# Shaping a minibinder against a phage protein

The starting design is a 90-residue minibinder that rests its helices against the strands of a phage protein and extends a long C-terminal loop across the neighboring surface. Nothing here is measured: every structure and outcome is computed.

Target sequence: MELNLKERAIIIYNLLWKYDSYVNLQTKESIKQKVDFTEEELEGISQYTGVDGNIYTQFSGALDLETTQNYEFTENEIIYLADKIMVLNATNRLNDEGMSMYAKIENIYSQIQAEKGFTKIGPWQYANAKELNNNYYNG

Starting binder sequence: SEEELLALLLEIFKHSSKKIRKKYVEIAKENPDIMDILSKMYKLKDSDDPKDKEEYAKSNDELVMALGEAAGEDTKPYILGMGEDAPDYN

Computed backbone of the complex, before any changes:
């Protein structure tokens, strides 16, 4: 998955939840080790509380926000990210970078489903061979 | 006092790393304009008057911009932290 620094920040601050099941916490830590900020990057990343109570993230102008690097995730890590990004979407917590993450995660998730023999019939919706036969016959 | 103004600064940036908080404390100590913003915010922080709350909000934005400018070129991308708990780098 090609990710820039802003997209890595979306994963770290919004998808790597502090409280979760035991298995999800293990998966979260594995993802964190792959995408975590370097010490140099952390020196240029600040967070402040706005008067609206929201936590804002600010990047130093010295940081490269746009260059992507490739990150390899296991199937279980992609399922984790998909589950969390779907919660952000359902709760109206996506911003512009969150939209980019949603699209990238959904694309890889669909590839995993296709390798298992499922066909995409909508956002996060997949059909097996029985459902495909019904869908063809019904329209 | 300077200590009280720096305590307000640290509260605003409490979710930032220790290195970032230390950096902003040193910048504030070297920049009278930033200390003046903190002084204004300190006077307004406990008011229930809507006009004072609005002025505090404007001053909070001014503080963040001034600190960023003193530290280097800034962007202000809004990345909403989760409604609950993001991981901390304290």
């Amino acid at each position: 998955m090609e990710l820039n620094l802003k997209e890595r920040a979306i994963i770290i601050y919004n998808l790597l939840w502090k409280y979760d099941s035991y298995v999800n916490l293990q998966t979260k830590e594995s993802i964190k080790q792959k995408v975590d900020f370097t010490e140099e990057e952390l020196e240029g990343i600040s967070q402040y509380t706005g008067v609206d109570g929201n936590i804002y993230t600010q990047f130093s102008g010295a940081l490269d926000l746009e260059t992507t690097q490739n990150y390899e995730f296991t199937e279980n890590e992609i399922i984790y990210l998909a589950d969390k990004i779907m919660v952000l979407n359902a709760t109206n917590r996506l911003n512009d970078e969150g939209m980019s993450m949603y699209a990238k995660i959904e694309n890889i998730y669909s590839q995993i489903q296709a390798e298992k023999g499922f066909t995409k019939i909508g956002p996060w919706q997949y059909a097996n061979a029985k459902e495909l036969n019904n869908n063809y016959y019904n329209g | 006092s300077e200590e009280e103004l720096l305590a307000l600064l640290l509260e605003i940036f409490k979710h930032s790393s220790k290195k970032i908080r230390k950096k902003y404390v040193e910048i504030a100590k070297e920049n009278p304009d930033i200390m003046d913003i903190l002084s204004k915010m300190y006077k307004l922080k406990d008011s229930d008057d809507p006009k004072d709350k609005e002025e505090y909000a404007k001053s909070n934005d001014e503080l963040v911009m001034a600190l960023g400018e003193a530290a280097g070129e800034d962007t202000k991308p809004y990345i909403l932290g989760m409604g609950e708990d993001a991981p901390d780098y304290n």

From binder helix 1, I12 makes a backbone hydrogen bond with target T49, and F13 lies on target Y48. Helix 2 supplies a salt bridge from K19 to target E43, while helix 4 covers target Y48 and V51. The long loop passes target N14 and ends near target F37.

Each variant is built on the incumbent, the best design so far, and compared with it. Replacements always refer to binder positions.

## 1. L80M

Binder L80, in the long loop, hydrogen-bonds through its backbone to target N14. The predicted standing of L80M matches the incumbent's, so leucine stays.

Methionine packs against target A9, I10 and F59. A flexible hydrophobic chain seems to suit this nonpolar patch, though no better than leucine.

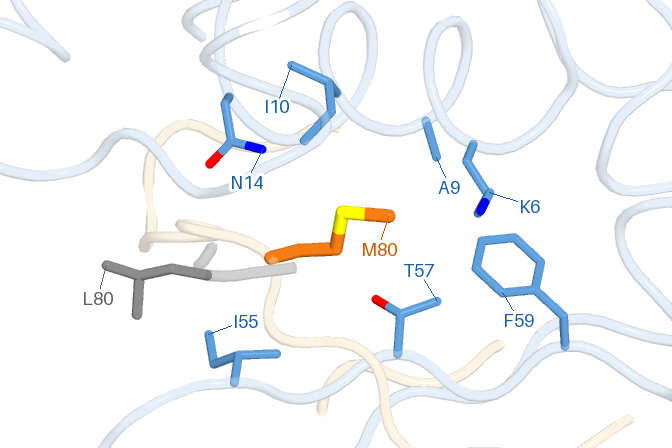
L80M beside target A9, I10, N14 and F59, with the old side chain gray, the new one orange and target residues blue. These views use one predicted model apiece and draw its polar contacts as dashes; the description keeps to bonds found in a majority of the models.

## 2. I79V

Binder I79, also in the loop, only grazes target I55, Y56 and N95. If you make I79V, predicted binding stays put, and the replacement is dropped.

Valine rests on target Y56, and its backbone hydrogen-bonds to target N95. Isoleucine's extra methyl group apparently contributes little.

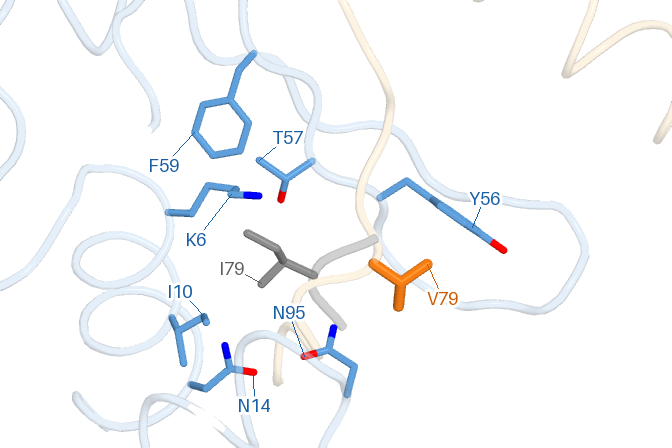
I79V with target N14, Y56, T57 and N95.

## 3. S17G/Y78L/A86I

Among these binder loop residues, S17 brushes target L42, Y78 brushes target Y56 and E97, and A86 packs against target Y13. With S17G/Y78L/A86I in place, predicted engagement is worse than the incumbent's, and the set is discarded.

The variant has no reliably modelled pose. Added flexibility, a lost ring or extra bulk could each matter, but their effects cannot be separated.

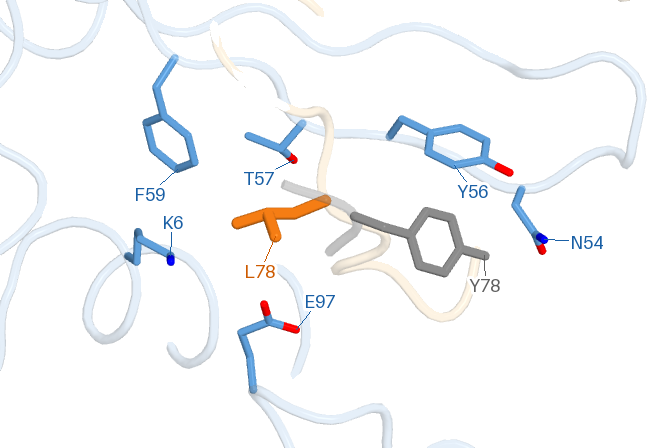
Y78L with target Y56, T57, F59 and E97.

## 4. Y89R

Near the binder's end, Y89 packs against target I12, F37 and L42 and hydrogen-bonds to target D36. The sequence containing Y89R is predicted to bind about as tightly as the incumbent, which is retained.

Arginine lies elsewhere, on target Y13 and I55. Binder P87 picks up target W17, while binder A86 leaves target Y13. The tail seems able to trade one resting place for another.

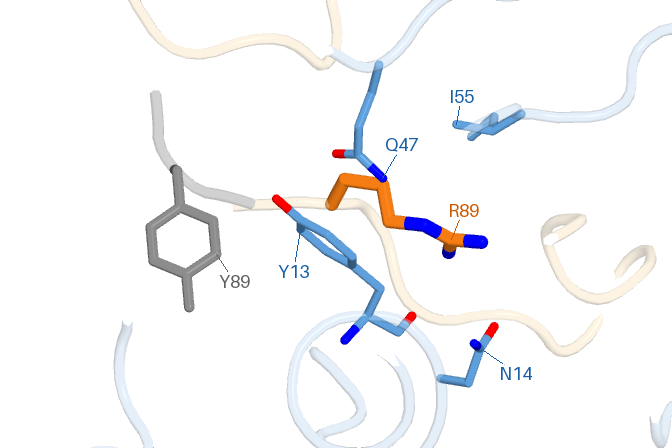
Y89R near target Y13, N14 and I55, with the old binder laid onto the new pose.

## 5. F13I

Binder F13, in helix 1, lies against target Y48. Predicted affinity with F13I shows no real departure from the incumbent, so phenylalanine remains.

Isoleucine makes only glancing contact with target Q47 and Y48. The phenyl ring's packing therefore appears dispensable in this design.

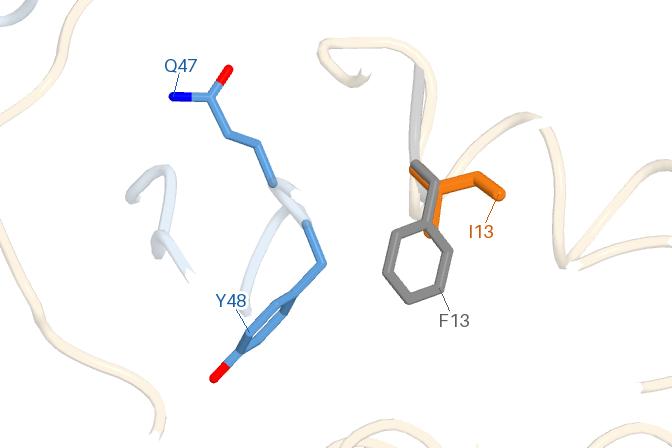
F13I with target Q47 and Y48.

## 6. Y24F

Binder Y24, in helix 2, packs against target S46. In the predictions, Y24F stands level with the incumbent and is not adopted.

Phenylalanine keeps the same contact, suggesting that the tyrosine hydroxyl adds little here.

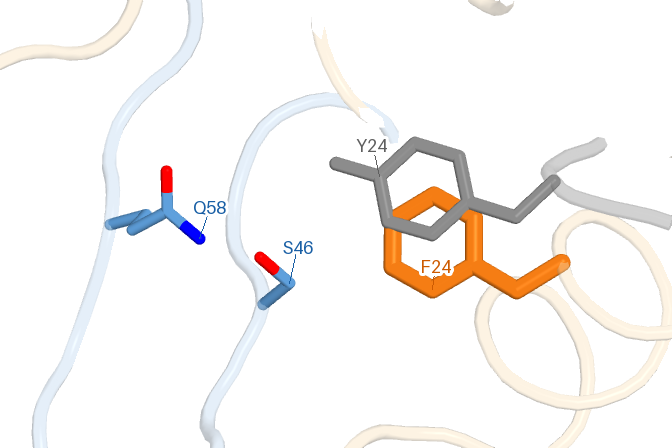
Y24F with target S46 and Q58.

## 7. Y24L

Y24L exchanges that same ring, resting on target S46, for an aliphatic side chain. Make this replacement and computed binding is essentially unchanged, so tyrosine stays.

Leucine holds no lasting contact with the target. Taken with Y24F, this suggests that position 24 bears little of the load.

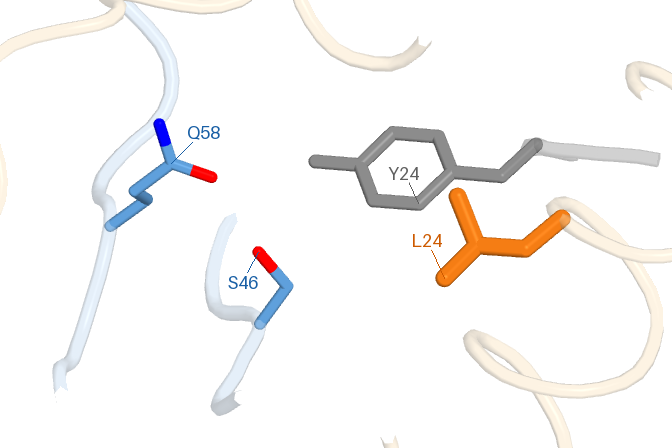
Y24L with target S46 and Q58.

## 8. S16L

Binder S16, in the loop between helices 1 and 2, hydrogen-bonds to the backbone of target Q47. With S16L in place, the target is predicted to be engaged far worse than by the incumbent, and the variant is rejected.

No dependable pose emerges. A small hydroxyl can approach a strand closely and satisfy its backbone. Leucine cannot make that bond and may also crowd the strand, which would account for the large penalty.

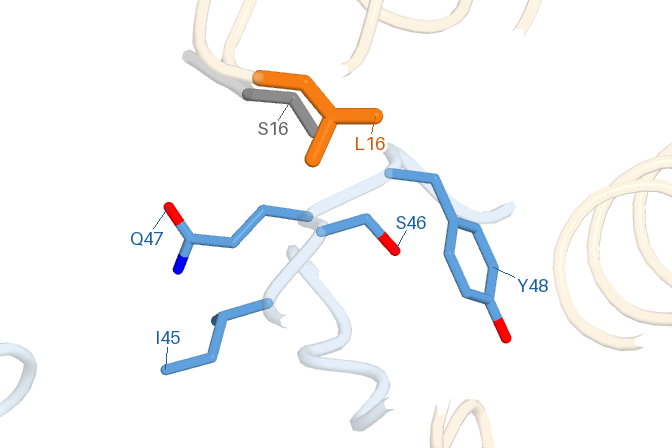
S16L near target S46, Q47 and Y48, with the variant laid onto the earlier design's pose.

## 9. I79Y

I79Y puts an aromatic ring where binder I79 skims target I55, Y56 and N95. This sequence is expected to bind with much the same tightness, leaving the incumbent in place.

Tyrosine packs against target Y56, as valine does. Since both smaller and larger residues are tolerated, the site probably has room to spare without rewarding bulk.

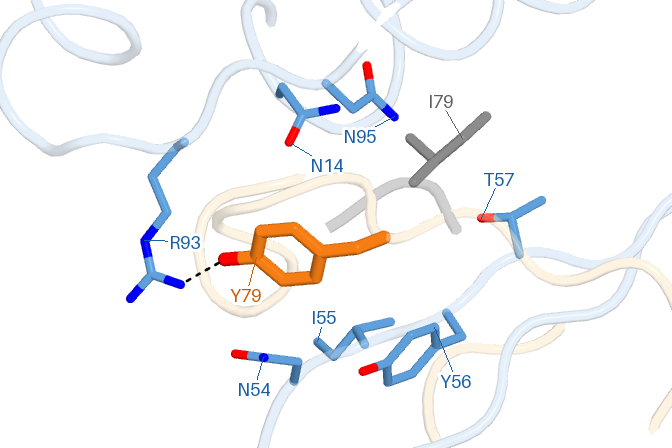
I79Y with target N54, I55, Y56 and N95.

## 10. K76L

Binder K76, in the long loop, has only marginal contact with target Q58. Predicted affinity with K76L declines from the incumbent's, and lysine is kept.

The modelled pose becomes uncertain, and the faint original contact does not explain why. Lysine may help the loop remain solvated or suitably shaped.

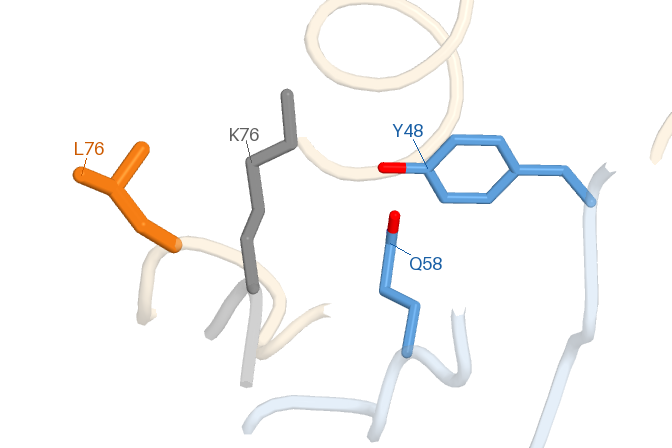
K76L near target Y48 and Q58, with the variant laid onto the earlier design's pose.

## 11. E73F

Binder E73, earlier in that loop, just reaches target S60. In predicted binding, E73F outperforms the incumbent and takes its place.

Phenylalanine packs against target G44, I45, S46, Q58, F59 and S60. Its neighbors also form backbone-to-backbone hydrogen bonds, binder G72 with target G61 and binder D74 with target F59. A flat, uncharged ring probably settles onto these strands more readily than a carboxylate, which is costly to strip of water, and so helps align the adjoining backbone.

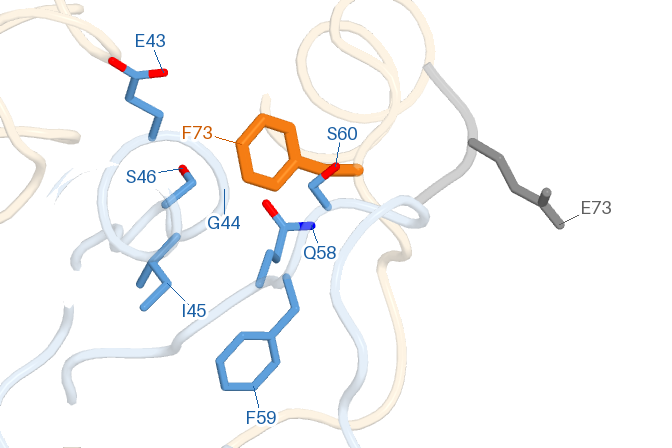
E73F with target G44, I45, S46, Q58, F59 and S60, with the old binder laid onto the new pose.

## 12. I20Q

In the incumbent, which now carries F73, binder I20 of helix 2 packs against target E43 and S46. If you make I20Q, predicted binding goes down, so isoleucine stays.

Glutamine keeps target S46 but loses E43, and a new backbone bond between binder D85 and target K18 does not compensate. Although the target residues are polar, the site seems to prefer a compact hydrocarbon that can lie against their carbon atoms.

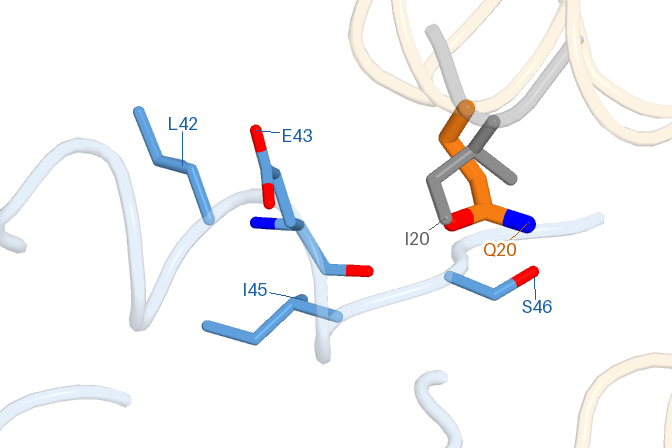
I20Q with target L42, E43, I45 and S46.

## 13. G81F

Binder G81, in the long loop, pairs its backbone with that of target I55. With G81F in place, modelled engagement is about as good as the incumbent's, and glycine is retained.

Phenylalanine packs against target N54, and its backbone now bonds to target N14. Binder Y78 gains packing and a hydrogen bond with target E97, and binder L80 meets target A9. These contacts may simply offset the lost pairing.

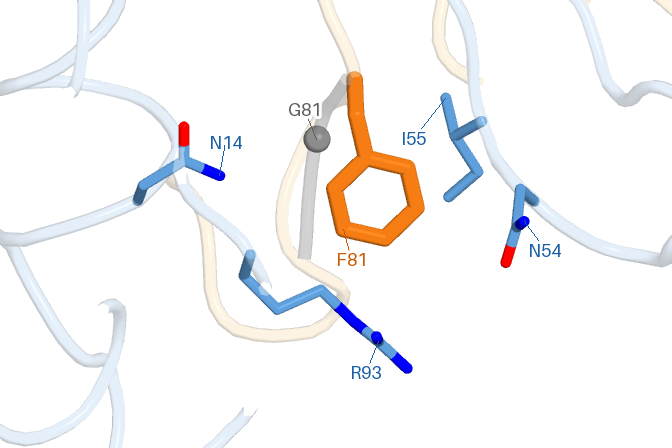
G81F with target N14, N54, I55 and R93.

## 14. F13Y

F13Y adds a hydroxyl to the binder ring that lies on target Y48. The resulting sequence is predicted to bind more tightly and becomes the incumbent.

Tyrosine packs against target Q47 as well as Y48. Farther away, the backbone of binder T75 bonds to target Q58, binder Y78 meets target L65, and binder L80 meets target E97. Because isoleucine is neutral here, the gain probably comes from tyrosine's longer reach and polar tip, or from the accompanying settling of the loop. No hydrogen bond from the hydroxyl is evident.

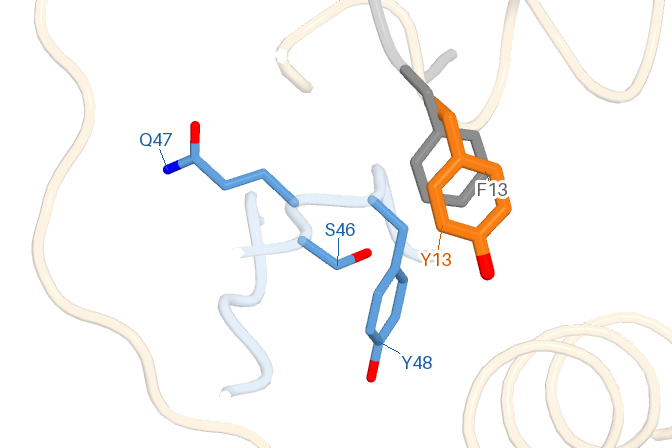
F13Y with target S46, Q47 and Y48.

## 15. N60Q

Binder N60, in helix 4, packs against target V51. Predicted affinity with N60Q is about that of the incumbent, which continues with F73 and Y13 as its only replacements.

The longer amide reaches the backbone of target T49 and hydrogen-bonds to it, while binder P77 gains contact with target Y48. The new bond may only repay the lost packing and displaced water.

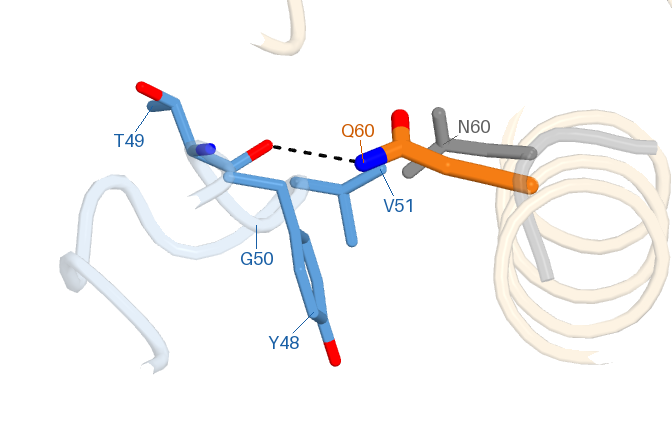
N60Q with target Y48, T49, G50 and V51.

## 16. V64E/G68L/L80Y

In binder helix 4, V64 packs against target Y48 and G68 grazes target Q58. Binder L80 now nestles among target A9, I10, T57, F59 and E97, with its backbone bonded to target N14. V64E/G68L/L80Y falls far below the incumbent in predicted binding and is discarded.

E64 still lies on target Y48, and L68 packs against target Q58, but Y80 only skims target N14, I55 and T57. Binder I20, T75 and Y78 lose their contacts with target S46, Q58 and L65, respectively. Tyrosine may be too broad for a pocket that accepts leucine or methionine. However, the charge at 64 or the bulk at 68 could also be responsible.

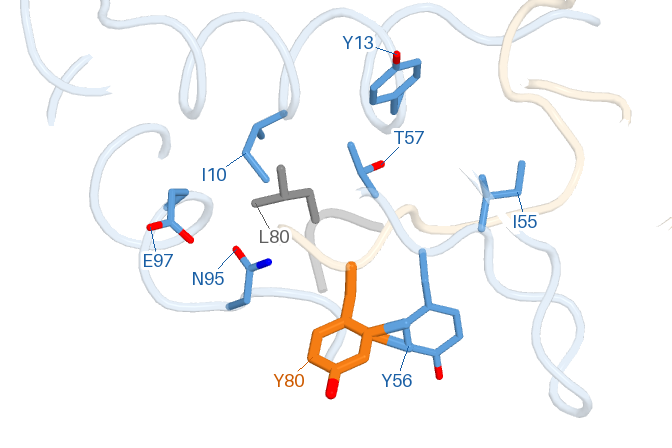
L80Y with target I10, I55, T57 and E97.

## 17. H15Y

Binder H15, just after helix 1, packs against target I55. If you make H15Y, predicted binding holds steady, and histidine stays.

Tyrosine covers the same residue, while binder D85 loses contact with target W17. Either ring seems adequate against this hydrophobic side chain.

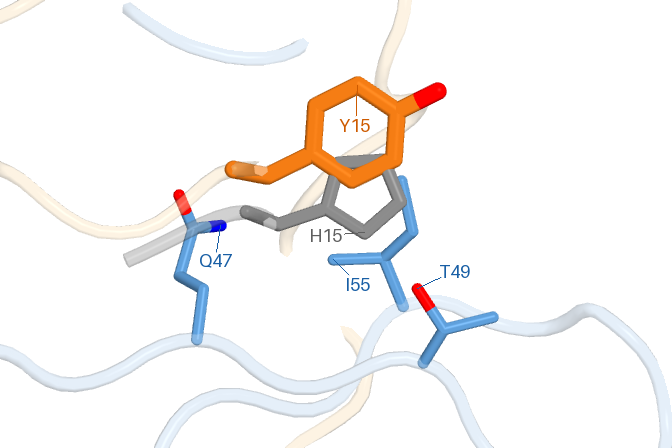
H15Y with target Q47, T49 and I55.

## 18. I20V/N60Q/T75L

Binder I20 packs against target E43 and S46, binder N60 rests on target V51, and binder T75 bonds through its backbone to target Q58. With I20V/N60Q/T75L in place, predicted engagement is better than the incumbent's, and all three replacements are kept.

Valine preserves the packing that glutamine partly loses at position 20. Q60 again bonds to the backbone of target T49, and L75 retains the bond to target Q58. Since N60Q alone is neutral, the gain presumably involves the other replacements or their combination, but the contacts do not reveal which.

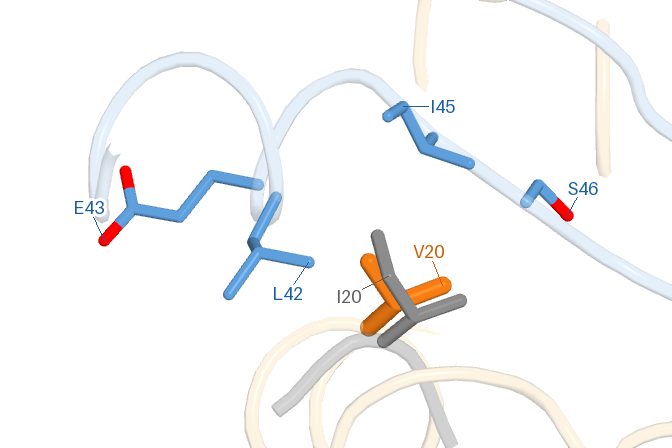
I20V with target L42, E43, I45 and S46.

## The resulting design

The best design overall carries F13Y/I20V/N60Q/E73F/T75L. Its predicted binding is far better than the starting design's, and its interface is modelled with confidence.

Final binder sequence: SEEELLALLLEIYKHSSKKVRKKYVEIAKENPDIMDILSKMYKLKDSDDPKDKEEYAKSQDELVMALGEAAGFDLKPYILGMGEDAPDYN

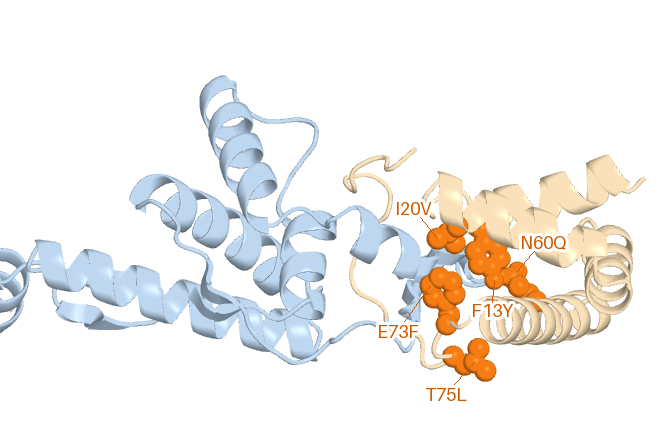
The final complex, with the target pale blue, the binder pale orange and the side chains that differ from the start as orange spheres.

## What this target wants from a binder

The predictions favor a binder that follows the target's exposed strands, combining backbone hydrogen bonds with well-fitted side chains. At binder position 73, they favor phenylalanine, lying across target G44 to S46 and Q58 to S60. At 13, they favor tyrosine against target Q47 and Y48. Position 16 appears to need a small hydrogen-bonding residue such as serine, and position 20 a compact hydrophobic one such as isoleucine or valine.

The long loop completes the modelled interface, with backbone bonds from binder G72, D74, L75 and Y78 along target T57 to G61. Leucine at 80 fills the pocket by target A9, I10 and F59, where methionine is also tolerated. Q60 and L75 are supported only together with V20. Binder positions 15, 24, 79, 81 and 89 accept the alternatives tried without a predicted gain.

The predictions argue against leucine at 16 or 76, glutamine at 20, and the combinations S17G/Y78L/A86I and V64E/G68L/L80Y. They also suggest that a new contact is not enough by itself: the designs they favor add packing while preserving the binder's backbone bonds to the strands.